Researcher: The target is a putative endonuclease related to Holliday junction resolvase, from Gammaproteobacteria: MDGFQFEAFLVEIFQTIGYEVKETKNTADQGADLFVSRFGKNMVIQAKNYSGSVGNAAVQQAISAKAFYGCDEAMVVTNSYYTKSAKELAGTSGVWLIDREGLQSYLDDYNQKLIEVF

The starting binder is an antibody Fv: VH: QVQLVQSGAEVKKPGASVKVSCKAFGYTLTRAYIHWVRQAPGQGLEWVGWINSVNGKTNYAQKFQGRVTMTRDTSISTAYMELSRLRSDDTAVYYCARSESYATPFDIWGQGTMVTVSS VL: DIQMTQSPSSVSASVGDRVTIACRASESISNELNWYQQRPGKAPQLLIYAADSLHSGVPSRFSGSGSGTDFTLTINSLQPEDFATYYCQQSYNDPITFGGGTKLEIK

Predicted complex (target, then binder):
């Protein structure tokens, strides 16, 4: 699954579980892959489809995107895991980190919502 | 459907501790603040504190600081509140409630757990 | 801490009436004011968030307004199921605080 496929996958998940979703261009953006909103708050999301651990740079990109776009929240989502330093930076900056288990949980919520509809 | 289901009622003596559980169904604790709110009989709502489901950080109301501990076990989608050195004025219904982000509403509430503290 | 003052503390009304409940914050909370309904023996339920936005499934007879320090919940054409206690709550800053509640009773 490439980065575009991963982002499209996330769009479908967040839309289905009740978020309003706005996708960004995949080139030269200021560290934002998609925007979600619910309950009057918006959030910028960085999507990282890596084979290895996600480090500080992804968290820094999310912080920068939040500031640039004026969002209320920021999140990094990956099919992998975060380094200790990424977790520390996210903890002090208030960035949400969603790893493989967290992504699976969103997928479980998505699947539960489909069952409720059909 | 998303639910929070809490452990059953407790009767405790002064000085004891109580630990209340709050289990999420139809929703995992992937990204949420779990708040604890109590309501003494015939009284209003009083915020006890929150726990961040992802990183486990907590924030407690000042009056509970030093007596309350909030934890979570993401593997079973369960949050806990433990209140120690119980007094008779801790008698209340204790609710857990979810907010999705900082400054968002409590959109899902547990059914409440009655804790009675009497000698 | 942000103190939330709710008025009236109780109101007696008939089915079909219009009821207005006020909530005042001790300092500006922008629009970060939520309303909850609590029926006897039940947990609170979200009605209104961000001062004026209806939560999913809430009937349109409920409305919210206000910003800054002064907020209002209005119930148009009361129904039997609306007799409950209503709480405002600020979500602007910790500690999270609630108004004292307004008990709406059938006349």

How does it sit?

Modeller: All structures and binding effects here are computed, not measured, and may be mistaken. Numbering is sequential along each chain. HC and LC mark the binder's heavy and light chains, and unmarked residues are the target's.

HC Arg31, HC Tyr33, HC Asn52 and HC Val54 gather around Trp96, while the third heavy loop, LC Tyr49 and LC His55 meet Phe39. Salt bridges join HC Glu100 to Arg38 and LC Glu32 to Lys41. Each step is compared with the reference, the best design so far.

Researcher: The first step pairs HC Y33F with HC Y102F. The former tyrosine rests against Trp96, and the latter grazes Glu73. What happens?

Modeller: The pair is predicted to be neutral, so the reference stays. Both phenylalanines keep those contacts, suggesting that neither hydroxyl matters much here.

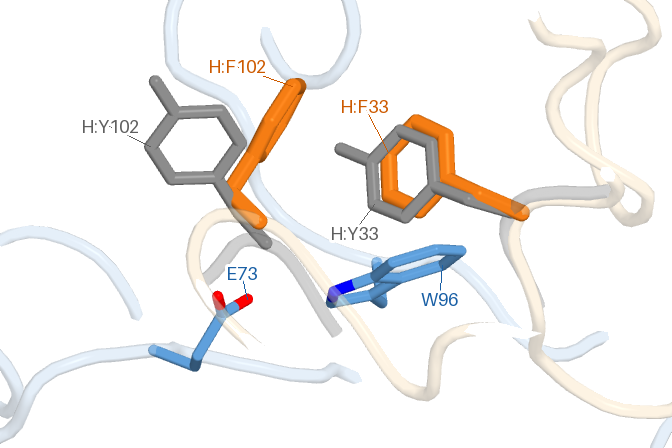
HC Y33F and HC Y102F beside Glu73 and Trp96, with old side chains gray, new ones orange and target residues blue. These views use one predicted model apiece and draw its polar contacts as dashes; only those that persist from model to model count as bonds in the text.

Researcher: What about HC T30L with HC S101F? The threonine lies against Gly102, Ser105 and Tyr106, and the serine against Glu73.

Modeller: This is predicted to improve binding and becomes the reference. The leucine only brushes Ser105, but HC Phe101 reaches Tyr19, Lys41, Asn42, Met43 and Glu73. HC Arg31 also meets Tyr106, and HC Tyr102 gains a backbone hydrogen bond to Glu73. The ring plausibly fills space that serine leaves empty, though neither replacement is tested alone.

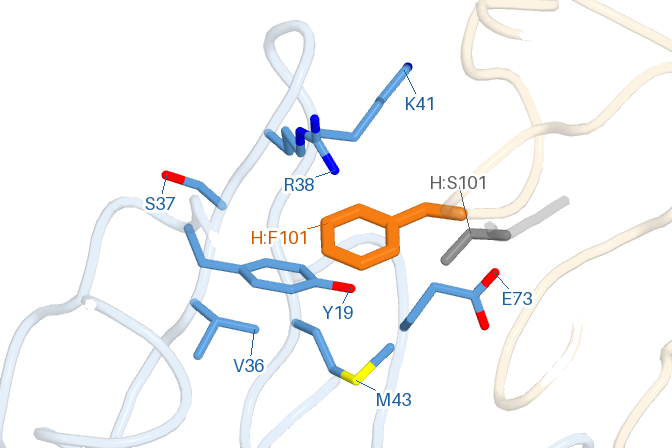
HC S101F among Tyr19, Arg38, Lys41, Met43 and Glu73.

Researcher: Next, HC Y33W changes the ring on Trp96, and HC F101Y the ring near Tyr19 and Met43.

Modeller: Predicted affinity is far lower, and both are discarded. No reliable bound arrangement emerges, so the new contacts are unknown. Either larger side chain might crowd its site.

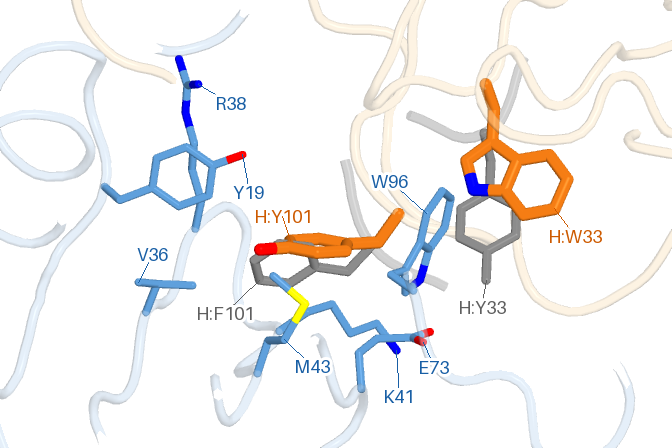
HC F101Y and HC Y33W with Tyr19, Met43, Glu73 and Trp96.

Researcher: And HC F101H, at that same site, with LC E32W, where glutamate pairs with Lys41?

Modeller: The calculation strongly disfavors them, so the reference holds. The complex cannot be placed with confidence. Histidine is more polar than phenylalanine and tryptophan cannot form the salt bridge, so either could be responsible.

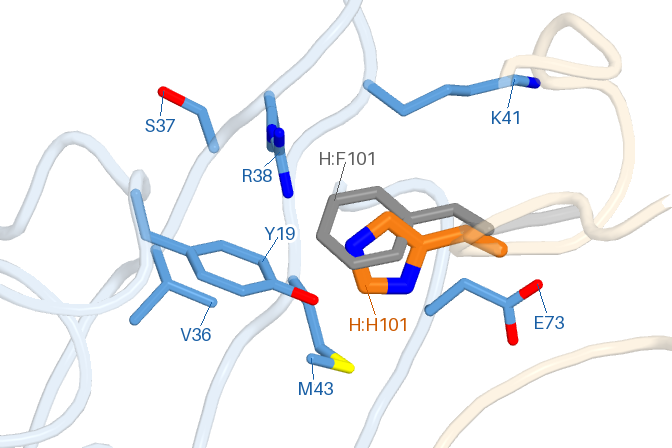
HC F101H near Tyr19, Lys41, Met43 and Glu73.

Researcher: What does HC Y33R do alone, replacing the tyrosine against Trp96?

Modeller: It is predicted to impair binding and is dropped. Arginine still touches Trp96, so the contacts don't explain the loss. An uncharged ring may simply suit that indole better.

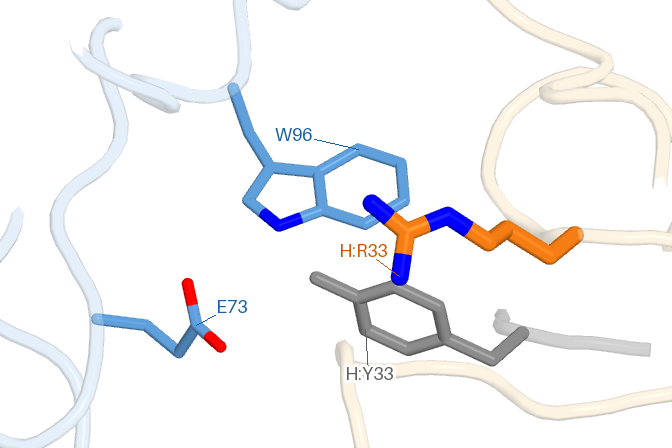
HC Y33R beside Glu73 and Trp96.

Researcher: Consider HC L30N with HC F101Q. The leucine skims Ser105, and the phenylalanine sits among Tyr19, Met43 and their neighbours.

Modeller: The modelled interaction gets much weaker, and neither is kept. There is no trustworthy structure to inspect. Losing the nonpolar ring is a plausible cause, but the asparagine could contribute.

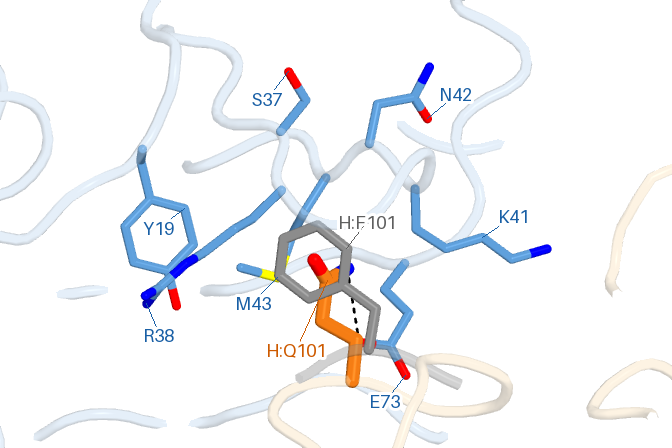
HC F101Q with Tyr19, Lys41, Asn42 and Met43.

Researcher: And HC F101N by itself, changing that same ring beside Tyr19 and Met43?

Modeller: It is predicted to be highly deleterious, so phenylalanine stays. The binding geometry is again uncertain, but here the loss belongs to one replacement. The site probably prefers a nonpolar ring, which also fits the tyrosine, histidine and glutamine variants.

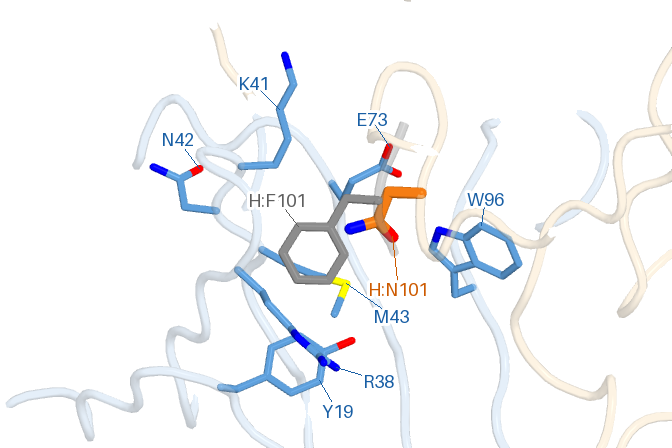
HC F101N with Tyr19, Lys41, Met43 and Glu73.

Researcher: LC Y49M replaces a framework tyrosine that leans on Phe39. How does it fare?

Modeller: It is predicted to impair binding severely and is set aside. No dependable pose results. Flexible methionine may be a poor substitute for a flat ring against Phe39.

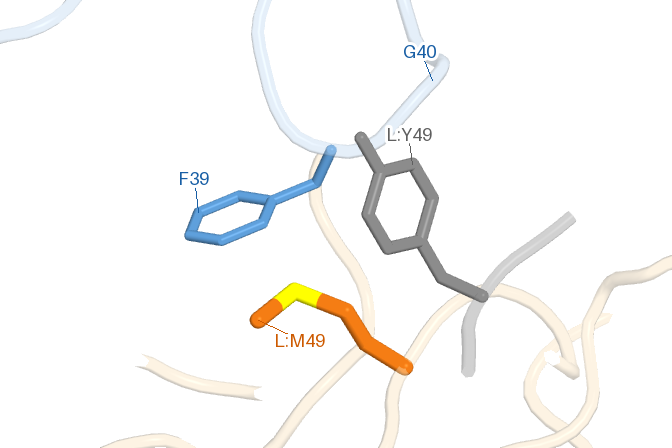
LC Y49M beside Phe39 and Gly40.

Researcher: HC A103G removes a methyl group from a residue that only grazes Lys41.

Modeller: Predicted affinity is higher, making this the reference. Glycine still only grazes Lys41, but other contacts shift. HC Thr28 gains a backbone hydrogen bond to Asp109, HC Tyr33 meets Glu73, HC Phe101 trades Glu73 for Val36, and HC Asn52 leaves Trp96. Glycine's backbone freedom may let the loop settle more comfortably.

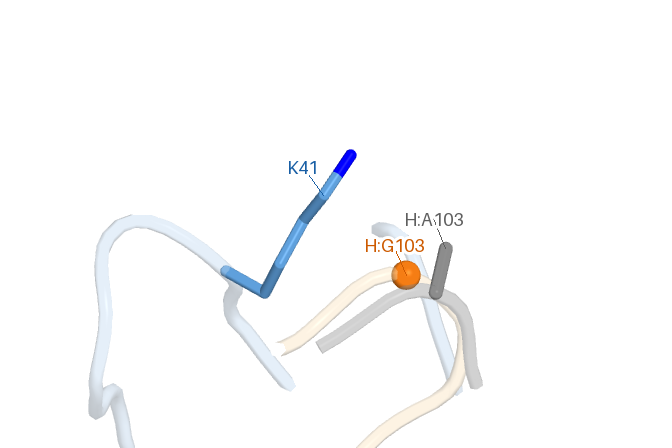
HC A103G beside Lys41.

Researcher: Now take HC V54A with HC E100R. The valine touches Trp96 and Ile98, while the glutamate hydrogen-bonds to Tyr19 and pairs with Arg38.

Modeller: These are heavily disfavored by the calculation, leaving the reference unchanged. Their contacts cannot be read reliably. The charge reversal probably sets up repulsion with Arg38, and alanine offers less nonpolar surface, but the effects cannot be separated.

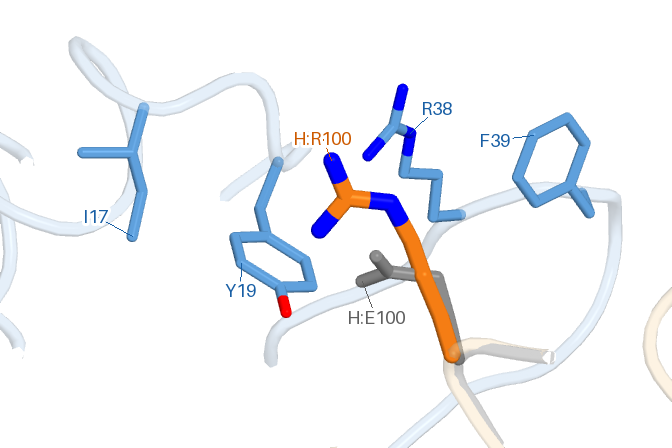
HC E100R, laid onto the reference's pose, near Tyr19, Arg38 and Phe39.

Researcher: What of HC Y102K with HC T104G? The tyrosine makes a backbone hydrogen bond to Glu73, and the threonine contacts Phe39 and Lys41.

Modeller: Together they are predicted to be beneficial, and both carry forward. Lysine keeps the backbone bond, while glycine just brushes Lys41. HC Leu30 meets Tyr106, and HC Arg31 shifts from Tyr106 onto Met43 and Met75. HC Tyr33 leaves Glu73, and HC Glu100 loses its packing against Tyr19. A positive charge near Glu73, a more pliable loop, or both could explain the gain.

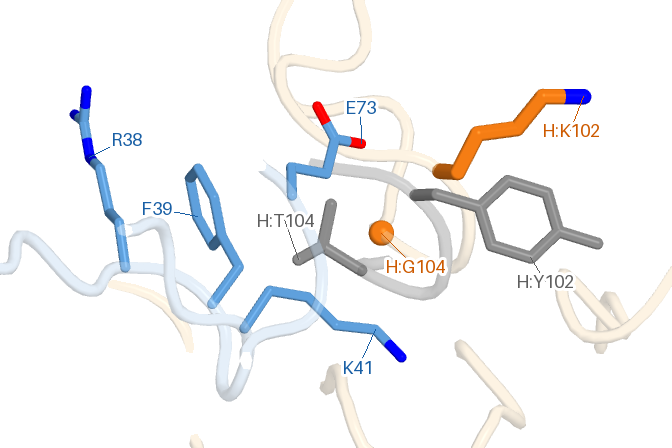
HC Y102K and HC T104G with Arg38, Phe39, Lys41 and Glu73.

Researcher: LC H55E changes a histidine lying against Phe39. What follows?

Modeller: Predicted affinity is about the same, so the reference keeps histidine. Glutamate hardly reaches Phe39, which suggests that this particular contact contributes little.

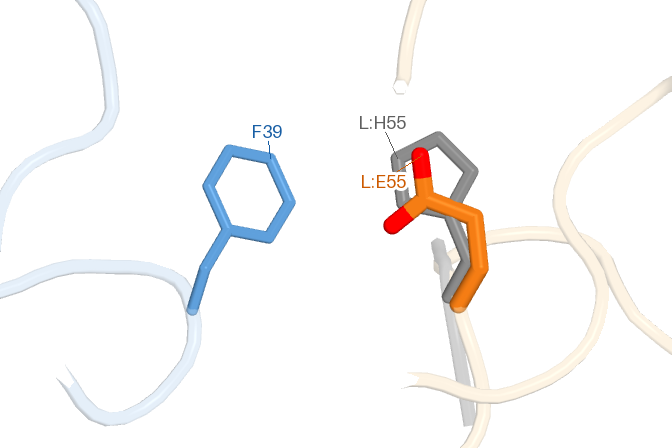
LC H55E beside Phe39.

Researcher: And HC Y27R, where the tyrosine now makes only glancing contact with Asp109?

Modeller: The modelled interaction is essentially unchanged, and tyrosine stays. Arginine rests against Asp109 and forms a salt bridge with Glu116. The cost of desolvating and ordering the charged side chains may cancel that gain.

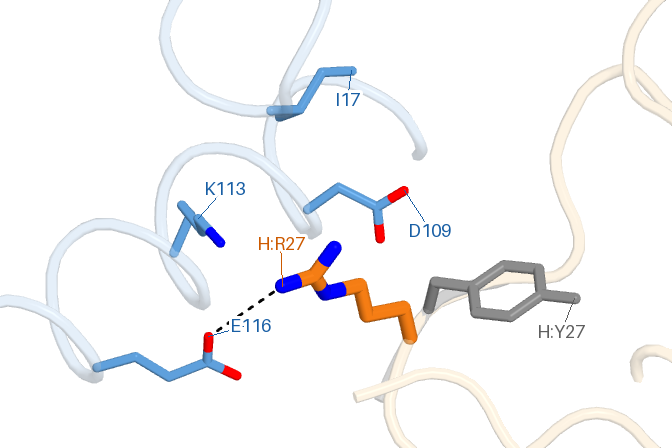
HC Y27R near Asp109, Lys113 and Glu116.

Researcher: How about HC R31H with HC Y33H? The arginine hydrogen-bonds to Tyr19 and lies along Met43, Met75 and Trp96. The tyrosine also touches Trp96.

Modeller: The pair is predicted to be deleterious and is not retained. HC His31 hydrogen-bonds to Tyr19 and Tyr106 and touches Met75 and Trp96, but not Met43. HC His33 stays on Trp96. The contacts offer no clear explanation, though the shorter reach of the first or the smaller ring of the second might matter.

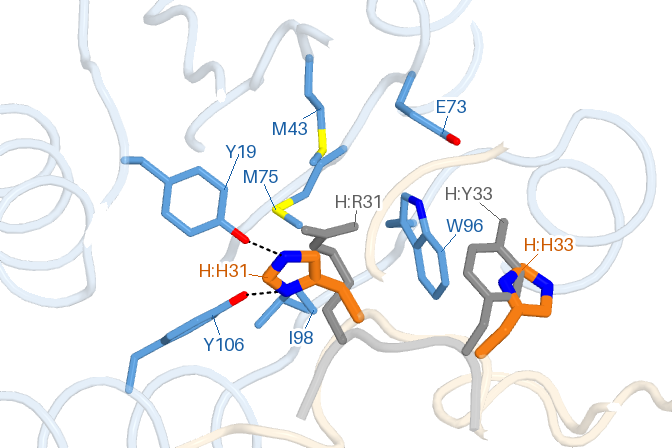
HC R31H and HC Y33H with Tyr19, Met43, Met75, Trp96 and Tyr106.

Researcher: HC L30T comes with LC E32D. The leucine contacts Tyr106, and the glutamate forms a salt bridge with Lys41.

Modeller: The modelled interaction gets stronger, and both join the reference. The restored threonine touches Ser105 and Tyr106, and aspartate keeps the salt bridge. HC Phe101 gains contact with Met43, and HC Lys102 with Glu73. Shorter side chains may let the surfaces fit better, but neither can be credited alone.

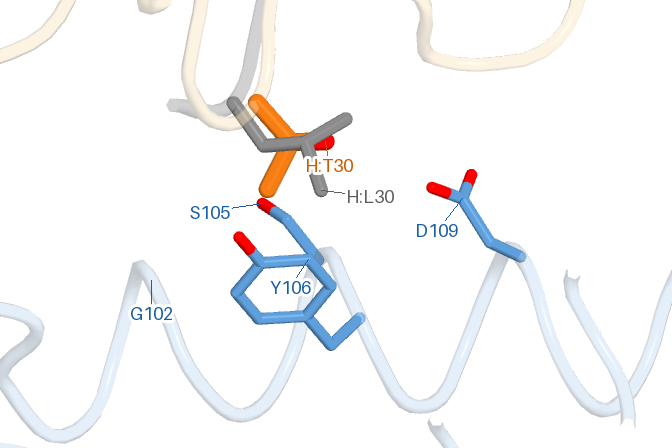
HC L30T beside Gly102, Ser105, Tyr106 and Asp109.

Researcher: Which design is best overall?

Modeller: That latest reference, whose predicted binding is far better than the start's. It carries HC S101F, HC Y102K, HC A103G, HC T104G and LC E32D: VH: QVQLVQSGAEVKKPGASVKVSCKAFGYTLTRAYIHWVRQAPGQGLEWVGWINSVNGKTNYAQKFQGRVTMTRDTSISTAYMELSRLRSDDTAVYYCARSEFKGGPFDIWGQGTMVTVSS VL: DIQMTQSPSSVSASVGDRVTIACRASESISNDLNWYQQRPGKAPQLLIYAADSLHSGVPSRFSGSGSGTDFTLTINSLQPEDFATYYCQQSYNDPITFGGGTKLEIK

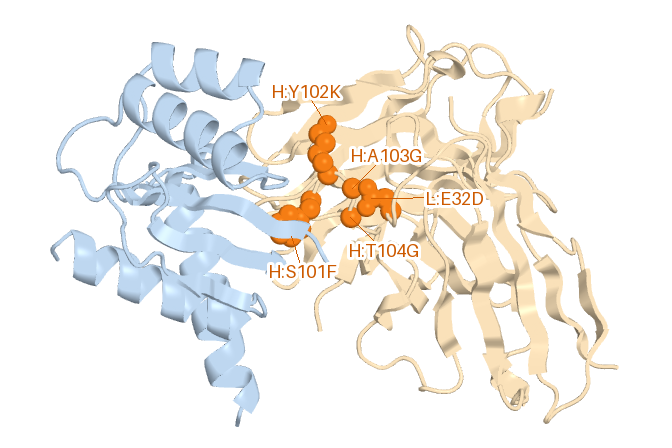
The final complex, with the target pale blue, the binder pale orange and side chains that differ from the start as orange spheres.

Researcher: So what does this target want from a binder?

Modeller: The predictions favor a nonpolar ring, HC Phe101, against Tyr19, Arg38, Lys41, Asn42 and Met43, with flexible HC Gly103 close behind. HC Lys102 near Glu73 and HC Gly104 are favored as a pair. The target's aromatics appear to prefer aromatic partners, with HC Tyr33 on Trp96 and LC Tyr49 on Phe39.

With less certainty, because the evidence comes from paired replacements, they favor acidic HC Glu100 and LC Asp32 facing Arg38 and Lys41, long HC Arg31 across Met43, Met75 and Trp96, and compact HC Thr30 against the helix bearing Tyr106.

They argue against polar substitutes for HC Phe101, against trading the rings of HC Tyr33 or LC Tyr49 for flexible chains, and probably against a positive charge in place of HC Glu100. An extra salt bridge to Glu116 brings no predicted benefit.